Editing an antibody Fv against a bacterial transcriptional regulator

Target, the regulator or possibly one domain of it: MPHRKVTAIIRSDALEKVESRLQEFGVRGISVSRVKGYGEYANFYARDWLTSHARIEIFTAAEHAEQIVAAIIDAAHVGQAGDGIVAILPVEKLYRIRSRAEAFAGEI

Starting Fv, with heavy and light chains each numbered sequentially: VH: QVQLVQSGAEVRKPGASVKVSCKASGDTSGTYLLSWVRQAPGQGLEWMGSIYPPVKTAAYAQKFQGRVTITADESTSTAYMELSSLRSEDTAIYYCARFLLKLQKFDSWGKGTLVTVSS VL: DIQMTQSPSTLSASIGDRVTITCRASEGIGNHLAWYQQKPGKAPKLLIYKASNLESGAPSRFSGSGSGTDFTLTISSLQPDDFATYYCQQKYLMEITFGGGTKLEIK

The predicted pose of the binder on its target:
């Protein structure tokens, strides 16, 4: 499988730093959405335990996914519960709507 | 403002592996990739791969996928490049170089390590 | 991969000449281009980064221009120290590529 999806849930206040770091690494396309949820210790027991987080989604070549993960981790890390998570998912097939065709490796 | 000190020249036979080191000293602050770039005799510069030291993740040029491994030991500020299944075509000078992500430049280069592959 | 086509591969010039070396990227790379000088037996030395910024300590006779796909390194008045090989380098996406080099020789 030549493609991967990197998906991350990070604190909203880390979003700007993560976006800047991804641009520095050469990541040119990301999708960001606002999400609410709970997870690790700090947010679960807080008075307002559902907190605002940002979800980042990046489609990329398989060989780039690990460095993208590294960029997100390093930029978002403060060492506290609620820092977030990041995952690499396999992508069975990836298509470009503009070309109406399957994307090849390196196109992304 | 950083110095990159590389290990000494190496001679290997075809089929062997070689591991070259690159120690960083001086100002190692900032966001950077540590990269390996080789140059065969009379040839141009060829990027092999880079490592992001804080999380020790590497990316490789497609040509070298499966043959090159780049690692880092942050406690010693040293990166390593290991190239396996050596061929005579791998005879080259191997440079380590620091790529500053914010400024998008190789701002410092090691002096190079000559690797000779001969029967 | 983004390919960098550098031209000419060899250039003969006289001291005092204005010299122009070009790089063309196979797709748009914004300003993510650097120029390096390399002398025999030495590591490359940075001259220009982000297409047009002169590196601290580089001679002011060097200048870079261009964006997108077409980039130029200019030496306004060639000096003896400038006879070397010049490389462009891009990192727009995750991977890094160099141009094939331009060897600048004395005429």
């Amino acid at each position: 499988m030549p493609h991967r999806k990197v998906t991350a849930i990070i604190r909203s206040d880390a979003l700007e730093k993560v976006e800047s770091r991804l641009q520095e690494f050469g990541v040119r396309g990301i999708s960001v959405s606002r999400v609410k949820g709970y997870g690790e210790y700090a947010n679960f027991y807080a008075r307002d335990w559902l907190t605002s987080h940002a979800r980042i989604e990046i489609f990329t070549a398989a060989e780039h996914a690990e460095q993208i993960v590294a960029a997100i981790i390093d930029a978002a890390h403060v060492g506290q519960a609620g820092d977030g998570i990041v995952a690499i998912l396999p992508v069975e097939k990836l298509y470009r709507i503009r070309s109406r065709a399957e994307a090849f490796a390196g196109e992304i | 403002q950083v110095q990159l000190v590389q290990s000494g020249a190496e001679v290997r036979k075809p089929g062997a592996s070689v591991k070259v080191s690159c120690k960083a000293s001086g100002d190692t602050s900032g966001t950077y990739l540590l990269s390996w770039v080789r140059q065969a005799p009379g040839q141009g510069l060829e990027w092999m791969g880079s490592i992001y030291p804080p999380v020790k993740t590497a990316a490789y040029a497609q040509k070298f996928q499966g043959r090159v491994t780049i690692t880092a030991d942050e406690s010693t500020s040293t990166a390593y490049m290991e190239l396996s299944s050596l061929r005579s075509e791998d005879t080259a000078i191997y440079y380590c170089a620091r790529f500053l992500l914010k400024l998008q430049k190789f701002d410092s280069w090691g002096k190079g390590t000559l690797v000779t592959v001969s029967s | 991969d983004i390919q960098m086509t550098q031209s000419p591969s060899t250039l003969s010039a006289s001291i005092g000449d204005r010299v122009t070396i070009t790089c063309r990227a196979s797709e748009g790379i914004g300003n993510h281009l650097a120029w390096y000088q390399q002398k025999p037996g030495k590591a490359p030395k940075l001259l220009i980064y982000k297409a047009s910024n002169l590196e601290s300590g580089a001679p002011s006779r060097f200048s870079g221009s261009g964006s997108g796909t077409d980039f130029t390194l200019t030496i306004s008045s060639l000096q003896p120290d400038d006879f070397a090989t010049y490389y462009c380098q891009q990192k727009y996406l995750m991977e890094i590529t160099f141009g094939g080099g331009t060897k600048l020789e004395i005429k």

Nothing was tested at the bench; all structures and changes in binding are a model's predictions.

1. Heavy Ile51Tyr with heavy Leu101Arg was predicted to bind much more weakly than the starting design, which remained the template. Heavy Ile51 in CDR-H2 had only grazed the target's Gln67, while heavy Leu101 in CDR-H3 lay against the target's Glu24 and Phe25. The mutant could not be placed reliably. A charge beside that phenyl ring may have been unwelcome, but the bulky new tyrosine could also have been responsible.

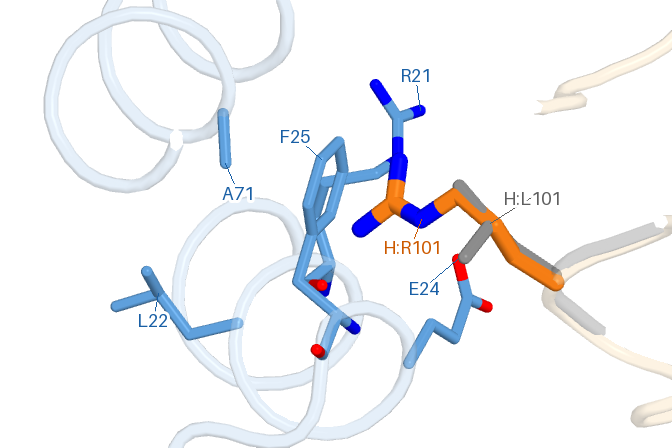
Heavy Leu101Arg overlaid on the template's pose near target Glu24 and Phe25, with the old side chain gray, the new one orange and target residues blue. Only one of the repeated predictions is pictured each time, with dashes for its possible hydrogen bonds; the text counts only contacts that most of the models share.

2. Heavy Tyr52Lys was predicted to weaken binding greatly. This CDR-H2 tyrosine had hydrogen-bonded to the target's Arg21 and Asp74 while resting against Phe25, Ala70 and Asp74. Lysine can pair with an aspartate in principle, but it offers no flat ring and would bring a positive charge near the target's Arg21. No dependable pose emerged.

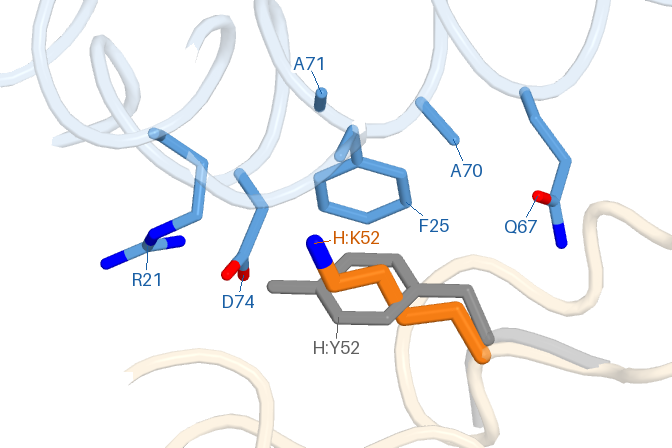
Heavy Tyr52Lys overlaid on the template's pose, with target Arg21, Phe25, Ala70 and Asp74.

3. Combining heavy Leu33Trp, light Tyr92Ala and light Met94Thr was predicted to diminish binding sharply. Heavy Leu33 in CDR-H1 had touched the target's Phe25. In CDR-L3, light Tyr92 had held target Arg28 through packing and a backbone hydrogen bond, and light Met94 had nestled among target Phe25, His64, Gln67 and Ile68. With the mutant's placement uncertain, crowding by tryptophan could not be separated from lost light-chain packing.

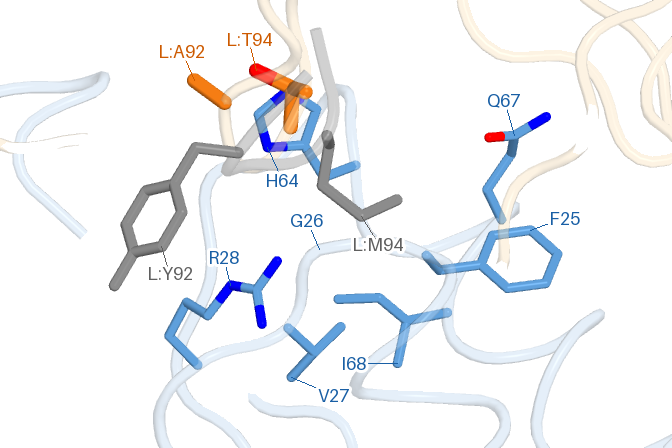
Light Met94Thr and Tyr92Ala overlaid on the template's pose, with target Phe25, Arg28, His64, Gln67 and Ile68.

4. With heavy Tyr52Glu, the Fv was predicted to bind more weakly. The glutamate formed a salt bridge with the target's Arg21, but in a different pose and without the tyrosine's contacts to Phe25, Ala70 and Asp74. A single charge pair apparently could not replace a side chain that served both polar and nonpolar neighbors.

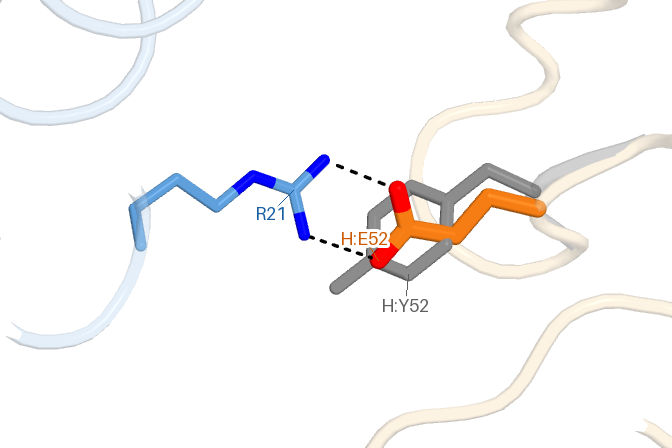
Heavy Tyr52Glu beside target Arg21, with the old binder laid onto the new pose.

5. Heavy Val55Tyr was predicted to strengthen binding and became the template. The CDR-H2 valine had reached only the target's Ala70, whereas tyrosine extended along that helix to Ile73 and Asp74. Heavy Tyr52 and Thr57 also gained packing against target Gln67, and heavy Gln65 against target Glu63. The wider coverage plausibly outweighed losing heavy Tyr52's hydrogen bond to target Arg21 and heavy Pro54's contact with target Asp74.

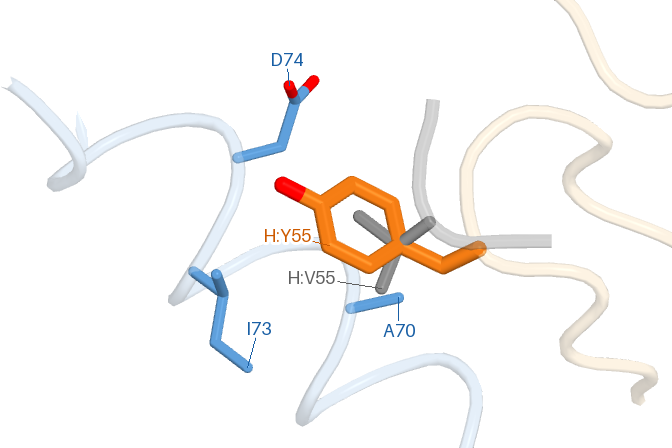
Heavy Val55Tyr with target Ala70, Ile73 and Asp74.

6. Heavy Leu33Gly, heavy Tyr52Gly and light Leu93Ile together were predicted to weaken binding severely. The glycines removed both heavy-chain side chains lying against the target's Phe25, along with the tyrosine's hydrogen bond to Asp74. Light Leu93 had leaned on target Arg28. The model found no trustworthy arrangement; the stripped heavy-chain surface was a likely cause, though no edit was isolated.

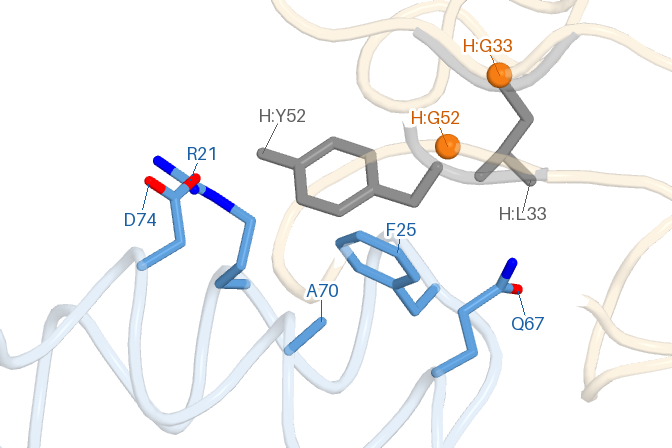
Heavy Tyr52Gly and Leu33Gly overlaid on the template's pose, with target Arg21, Phe25 and Asp74.

7. The mutant carrying heavy Pro54Asn, heavy Tyr55Val and light Tyr92Phe was predicted to bind more tightly and took over as the template. Heavy Asn54 hydrogen-bonded to the target's Asp74, where proline had no steady contact and no donor to offer. The pose shifted, and the restored heavy Val55 now reached target Ala70, Ile73 and Asp74. Light Phe92 lay against target Gly26, Arg28 and His64, without the earlier backbone bond to Arg28.

Elsewhere, heavy Thr31 and Tyr52 gained hydrogen bonds to target Arg21, and light Lys91 gained one to the backbone of target Glu24, while heavy Leu33 left target Phe25. Light Leu93 now sat against target Phe25, His64, Gln67 and Ile68. The predicted gain belonged to the three edits and their new pose as a whole.

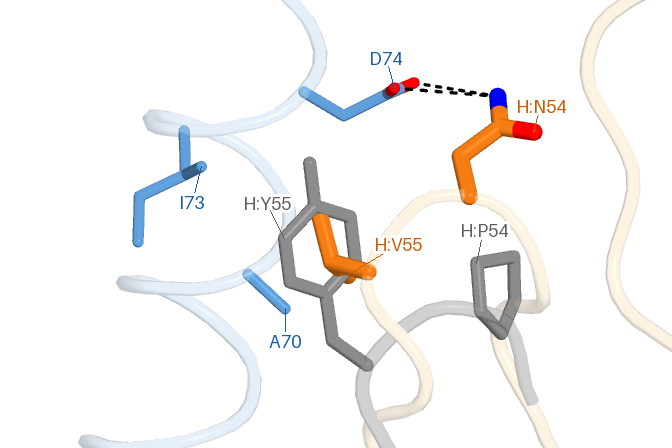
Heavy Tyr55Val and Pro54Asn with target Ala70, Ile73 and Asp74.

8. Pairing heavy Val55Ile with light Glu27Trp was predicted to diminish binding. Isoleucine kept the valine's contacts with the target's Ala70, Ile73 and Asp74. In CDR-L1, tryptophan replaced a salt bridge to target Arg28 with packing against Arg28, Gly106 and Glu107, and light Glu95 lost its packing with target Gln67. Giving up the charge pair may have been costly, but the isoleucine could have contributed too.

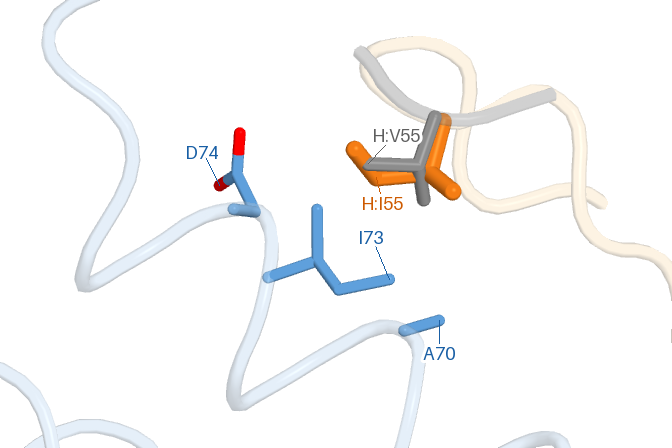
Heavy Val55Ile with target Ala70, Ile73 and Asp74.

9. Heavy Val55Ala plus light Leu93Pro was predicted to bind more weakly. Alanine reached only the target's Ala70, leaving Ile73 and Asp74. Proline, which has no backbone NH, lost the leucine's main-chain hydrogen bond with target Phe25 and its contact with Ile68. Light Lys91's bond to the backbone of target Phe25 also disappeared. Both edits thinned the interface, so either could have mattered.

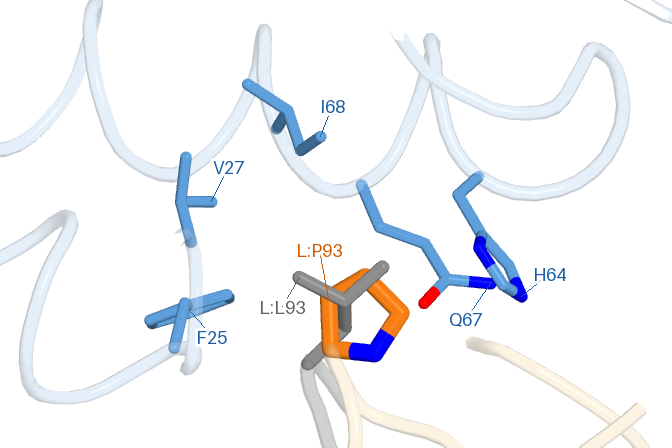
Light Leu93Pro with target Phe25, His64, Gln67 and Ile68.

10. Heavy Tyr52Phe, heavy Val55Gln and light Phe92Ile were predicted to weaken binding considerably. Heavy Phe52 still lay against the target's Phe25 and Ala70, but without a hydroxyl it bonded to neither Arg21 nor Asp74. Heavy Gln55 kept the valine's neighbors, while light Ile92 only brushed target Phe25 and Gly26. A new hydrogen bond from heavy Thr31 to target Asp74 evidently did not compensate. The missing hydroxyl was one suspect among the three changes.

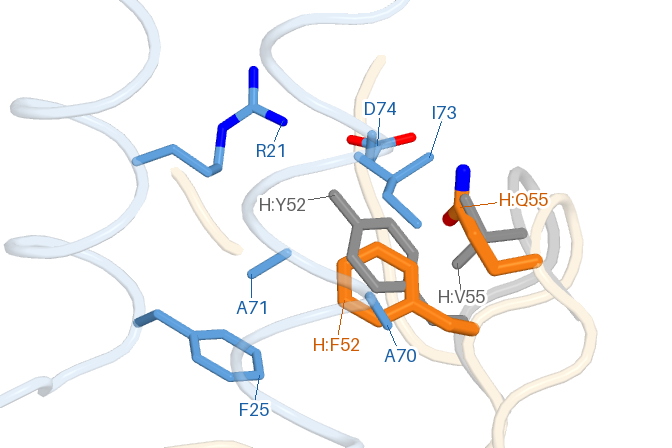
Heavy Tyr52Phe and Val55Gln with target Arg21, Phe25, Ala70, Ile73 and Asp74.

11. Heavy Tyr52Lys, now made on the template from mutant 7, was predicted to bind far more weakly. The tyrosine again linked the target's Arg21 and Asp74 while covering Phe25 and Ala70, and the lysine mutant again could not be positioned with confidence. This suggested that both poses relied on the tyrosine.

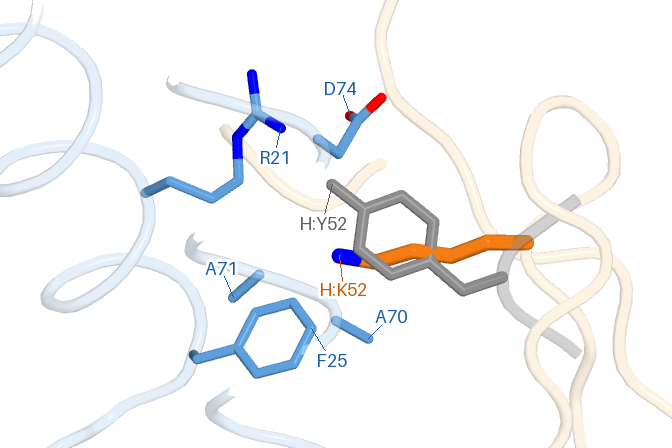
Heavy Tyr52Lys overlaid on the template's pose, with target Arg21, Phe25, Ala70 and Asp74.

12. On its own, heavy Val55Leu was predicted to diminish binding greatly. Leucine touched the same target residues, Ala70, Ile73 and Asp74, but light Leu93 and Glu95 lost their packing with target Gln67. These contacts did little to explain so large a drop. Size alone was an unlikely reason, since tyrosine had been favored here in the earlier pose; leucine's shape may have fitted poorly.

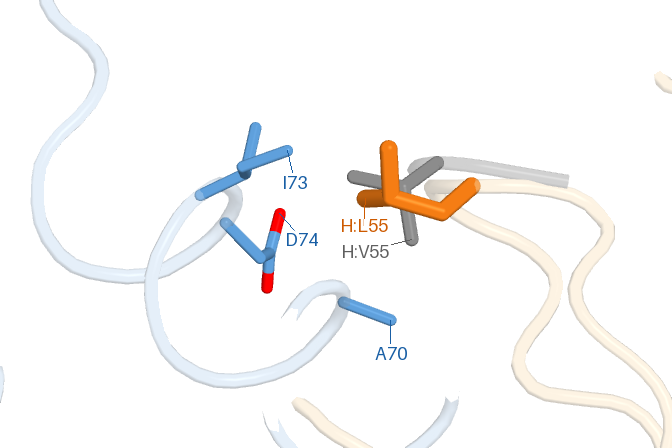
Heavy Val55Leu with target Ala70, Ile73 and Asp74.

13. A large weakening of binding was predicted for heavy Tyr52His, Asn54Asp and Ala59Ile together. Heavy Tyr52 and Asn54 had both hydrogen-bonded to the target's Asp74, and heavy Ala59 sat against target Gln67. Histidine has a shorter reach, aspartate would face a like charge, and isoleucine needs more room. With no reliable pose, these remained possible explanations only.

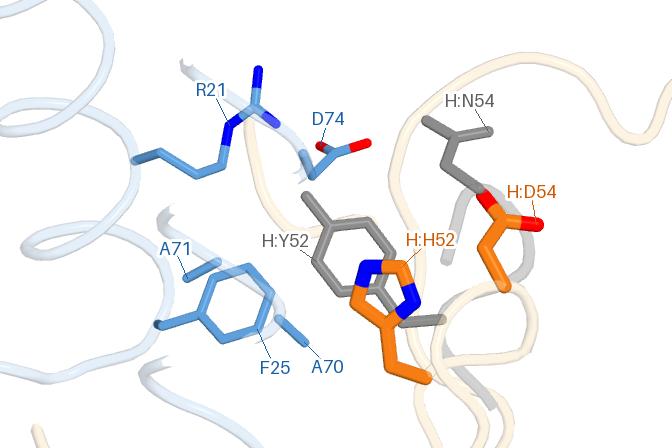
Heavy Tyr52His and Asn54Asp with target Arg21, Phe25 and Asp74.

14. Light Leu93Tyr was predicted to bind much more weakly. Leucine had fitted among the target's Phe25, His64, Gln67 and Ile68, with a main-chain hydrogen bond to Phe25. Tyrosine lay against target Arg28 instead, and the pose shifted. Some contacts of the starting design returned, but the bonds from heavy Thr31 to target Arg21 and light Lys91 to target Glu24 were lost. The ring was probably too bulky for the leucine's niche.

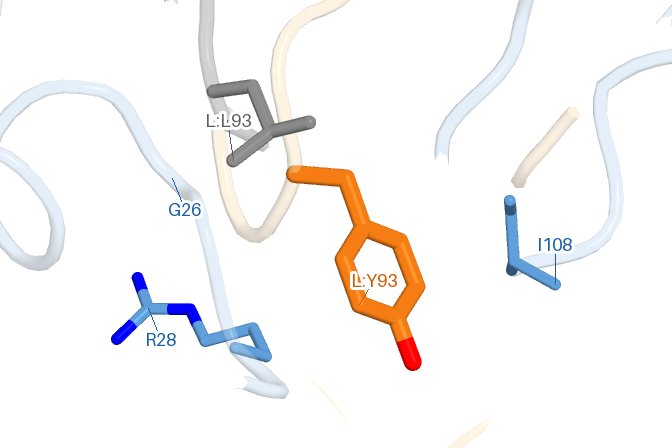
Light Leu93Tyr near target Gly26 and Arg28, with the old binder laid onto the new pose.

15. Light Leu93Trp was predicted to weaken binding drastically. It too left the leucine's site for the target's Arg28 in a shifted pose. Light Phe92 came away from target Gly26 and His64, and light Lys91 lost its bond to target Glu24. Two separate aromatic replacements thus pointed to limited room at this position.

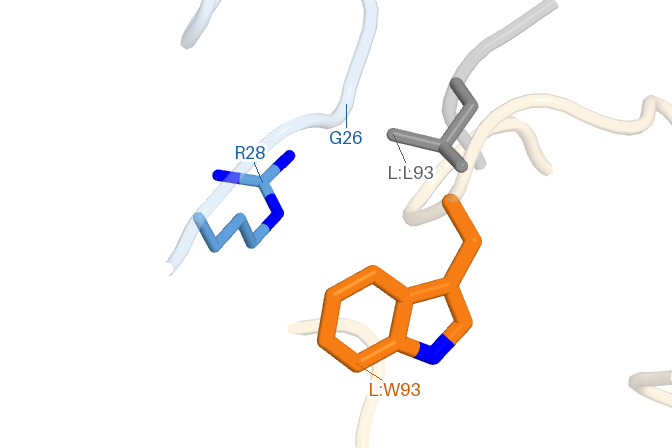
Light Leu93Trp near target Gly26 and Arg28, with the old binder laid onto the new pose.

16. Light Glu95Met with light Ile96Val was predicted to boost binding, and both CDR-L3 edits entered the template. The glutamate had hydrogen-bonded to the target's Gln67, whereas methionine only skimmed His64 and Gln67. Light position 96 made no steady contact before or after. Light Lys91 also lost its bond to target Phe25, and light Leu93 its contact with target Ile68, so the contacts did not explain the gain. Removing a negative charge may have helped, since light Glu95 had been near target Glu63 in the starting pose.

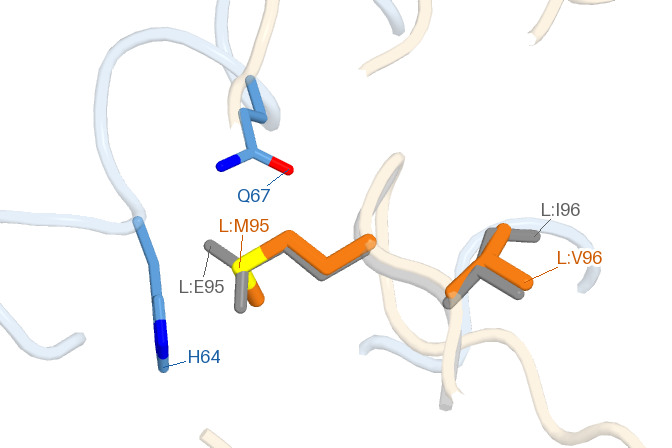
Light Glu95Met and Ile96Val with target His64 and Gln67.

17. Light Phe92Tyr with light Met95Leu was predicted to leave binding about the same, and the template was kept. The light-chain ring stayed against the target's Gly26 but exchanged His64 for Arg28, while light Leu95 settled against target Gln67. Both conservative swaps seemed tolerated, unless their effects canceled.

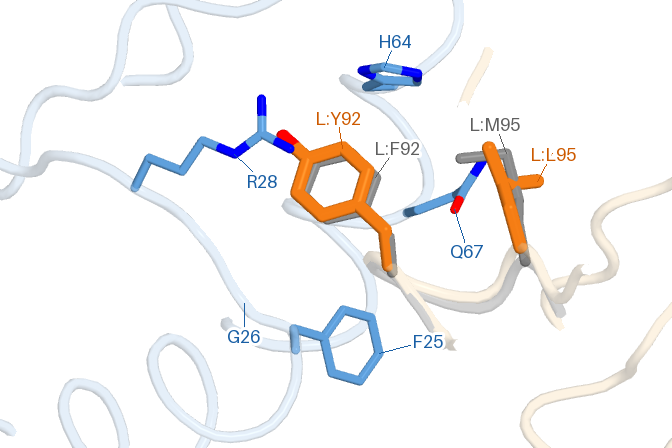
Light Phe92Tyr and Met95Leu with target Gly26, Arg28, His64 and Gln67.

18. Heavy Val55Leu, made on the template from mutant 16, was predicted to bind far more weakly. Leucine again kept the valine's contacts with the target's Ala70, Ile73 and Asp74, but this time its neighbor, heavy Asn54, lost packing against Asp74. The repeated penalty suggested a poor fit that the contacts alone did not reveal.

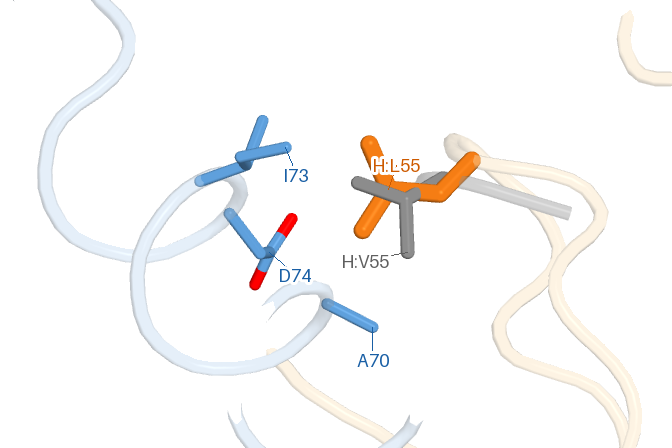
Heavy Val55Leu beside target Ala70, Ile73 and Asp74.

The best design was mutant 16, which had a confidently modelled interface and was predicted to bind much more tightly than the start. It carried heavy Pro54Asn and light Tyr92Phe, Glu95Met and Ile96Val, with heavy position 55 back at valine.

Its sequence: VH: QVQLVQSGAEVRKPGASVKVSCKASGDTSGTYLLSWVRQAPGQGLEWMGSIYPNVKTAAYAQKFQGRVTITADESTSTAYMELSSLRSEDTAIYYCARFLLKLQKFDSWGKGTLVTVSS VL: DIQMTQSPSTLSASIGDRVTITCRASEGIGNHLAWYQQKPGKAPKLLIYKASNLESGAPSRFSGSGSGTDFTLTISSLQPDDFATYYCQQKFLMMVTFGGGTKLEIK

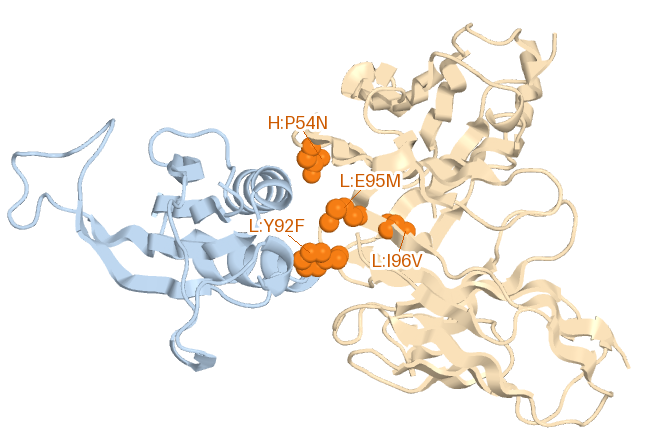
The whole final complex, with the target pale blue, the binder pale orange and side chains that differ from the start as orange spheres.

The predictions favored a binder that covered the target's Phe25 and the helix from His64 to Asp74, with neutral hydrogen-bonding groups toward Arg21 and Asp74. Heavy Tyr52 did both jobs, supported by heavy Thr31 at target Arg21 and heavy Asn54 at target Asp74. Compact heavy Val55 suited target Ala70 and Ile73 in the final pose. Aliphatic heavy Leu101 and light Leu93 and Met94 surrounded target Phe25, while heavy Gln104 and light Lys91 bonded to the backbone of target Glu24. The favored combinations also had an aromatic ring at light 92 and an uncharged, nonpolar residue at light 95.

The clearest things to avoid, on these predictions, were a charge in place of heavy Tyr52, leucine at heavy 55 and large aromatics at light 93. Removing the heavy Tyr52 hydroxyl, putting an acid at heavy 54 and giving up light Glu27's salt bridge also looked risky, though each was tried only alongside other edits.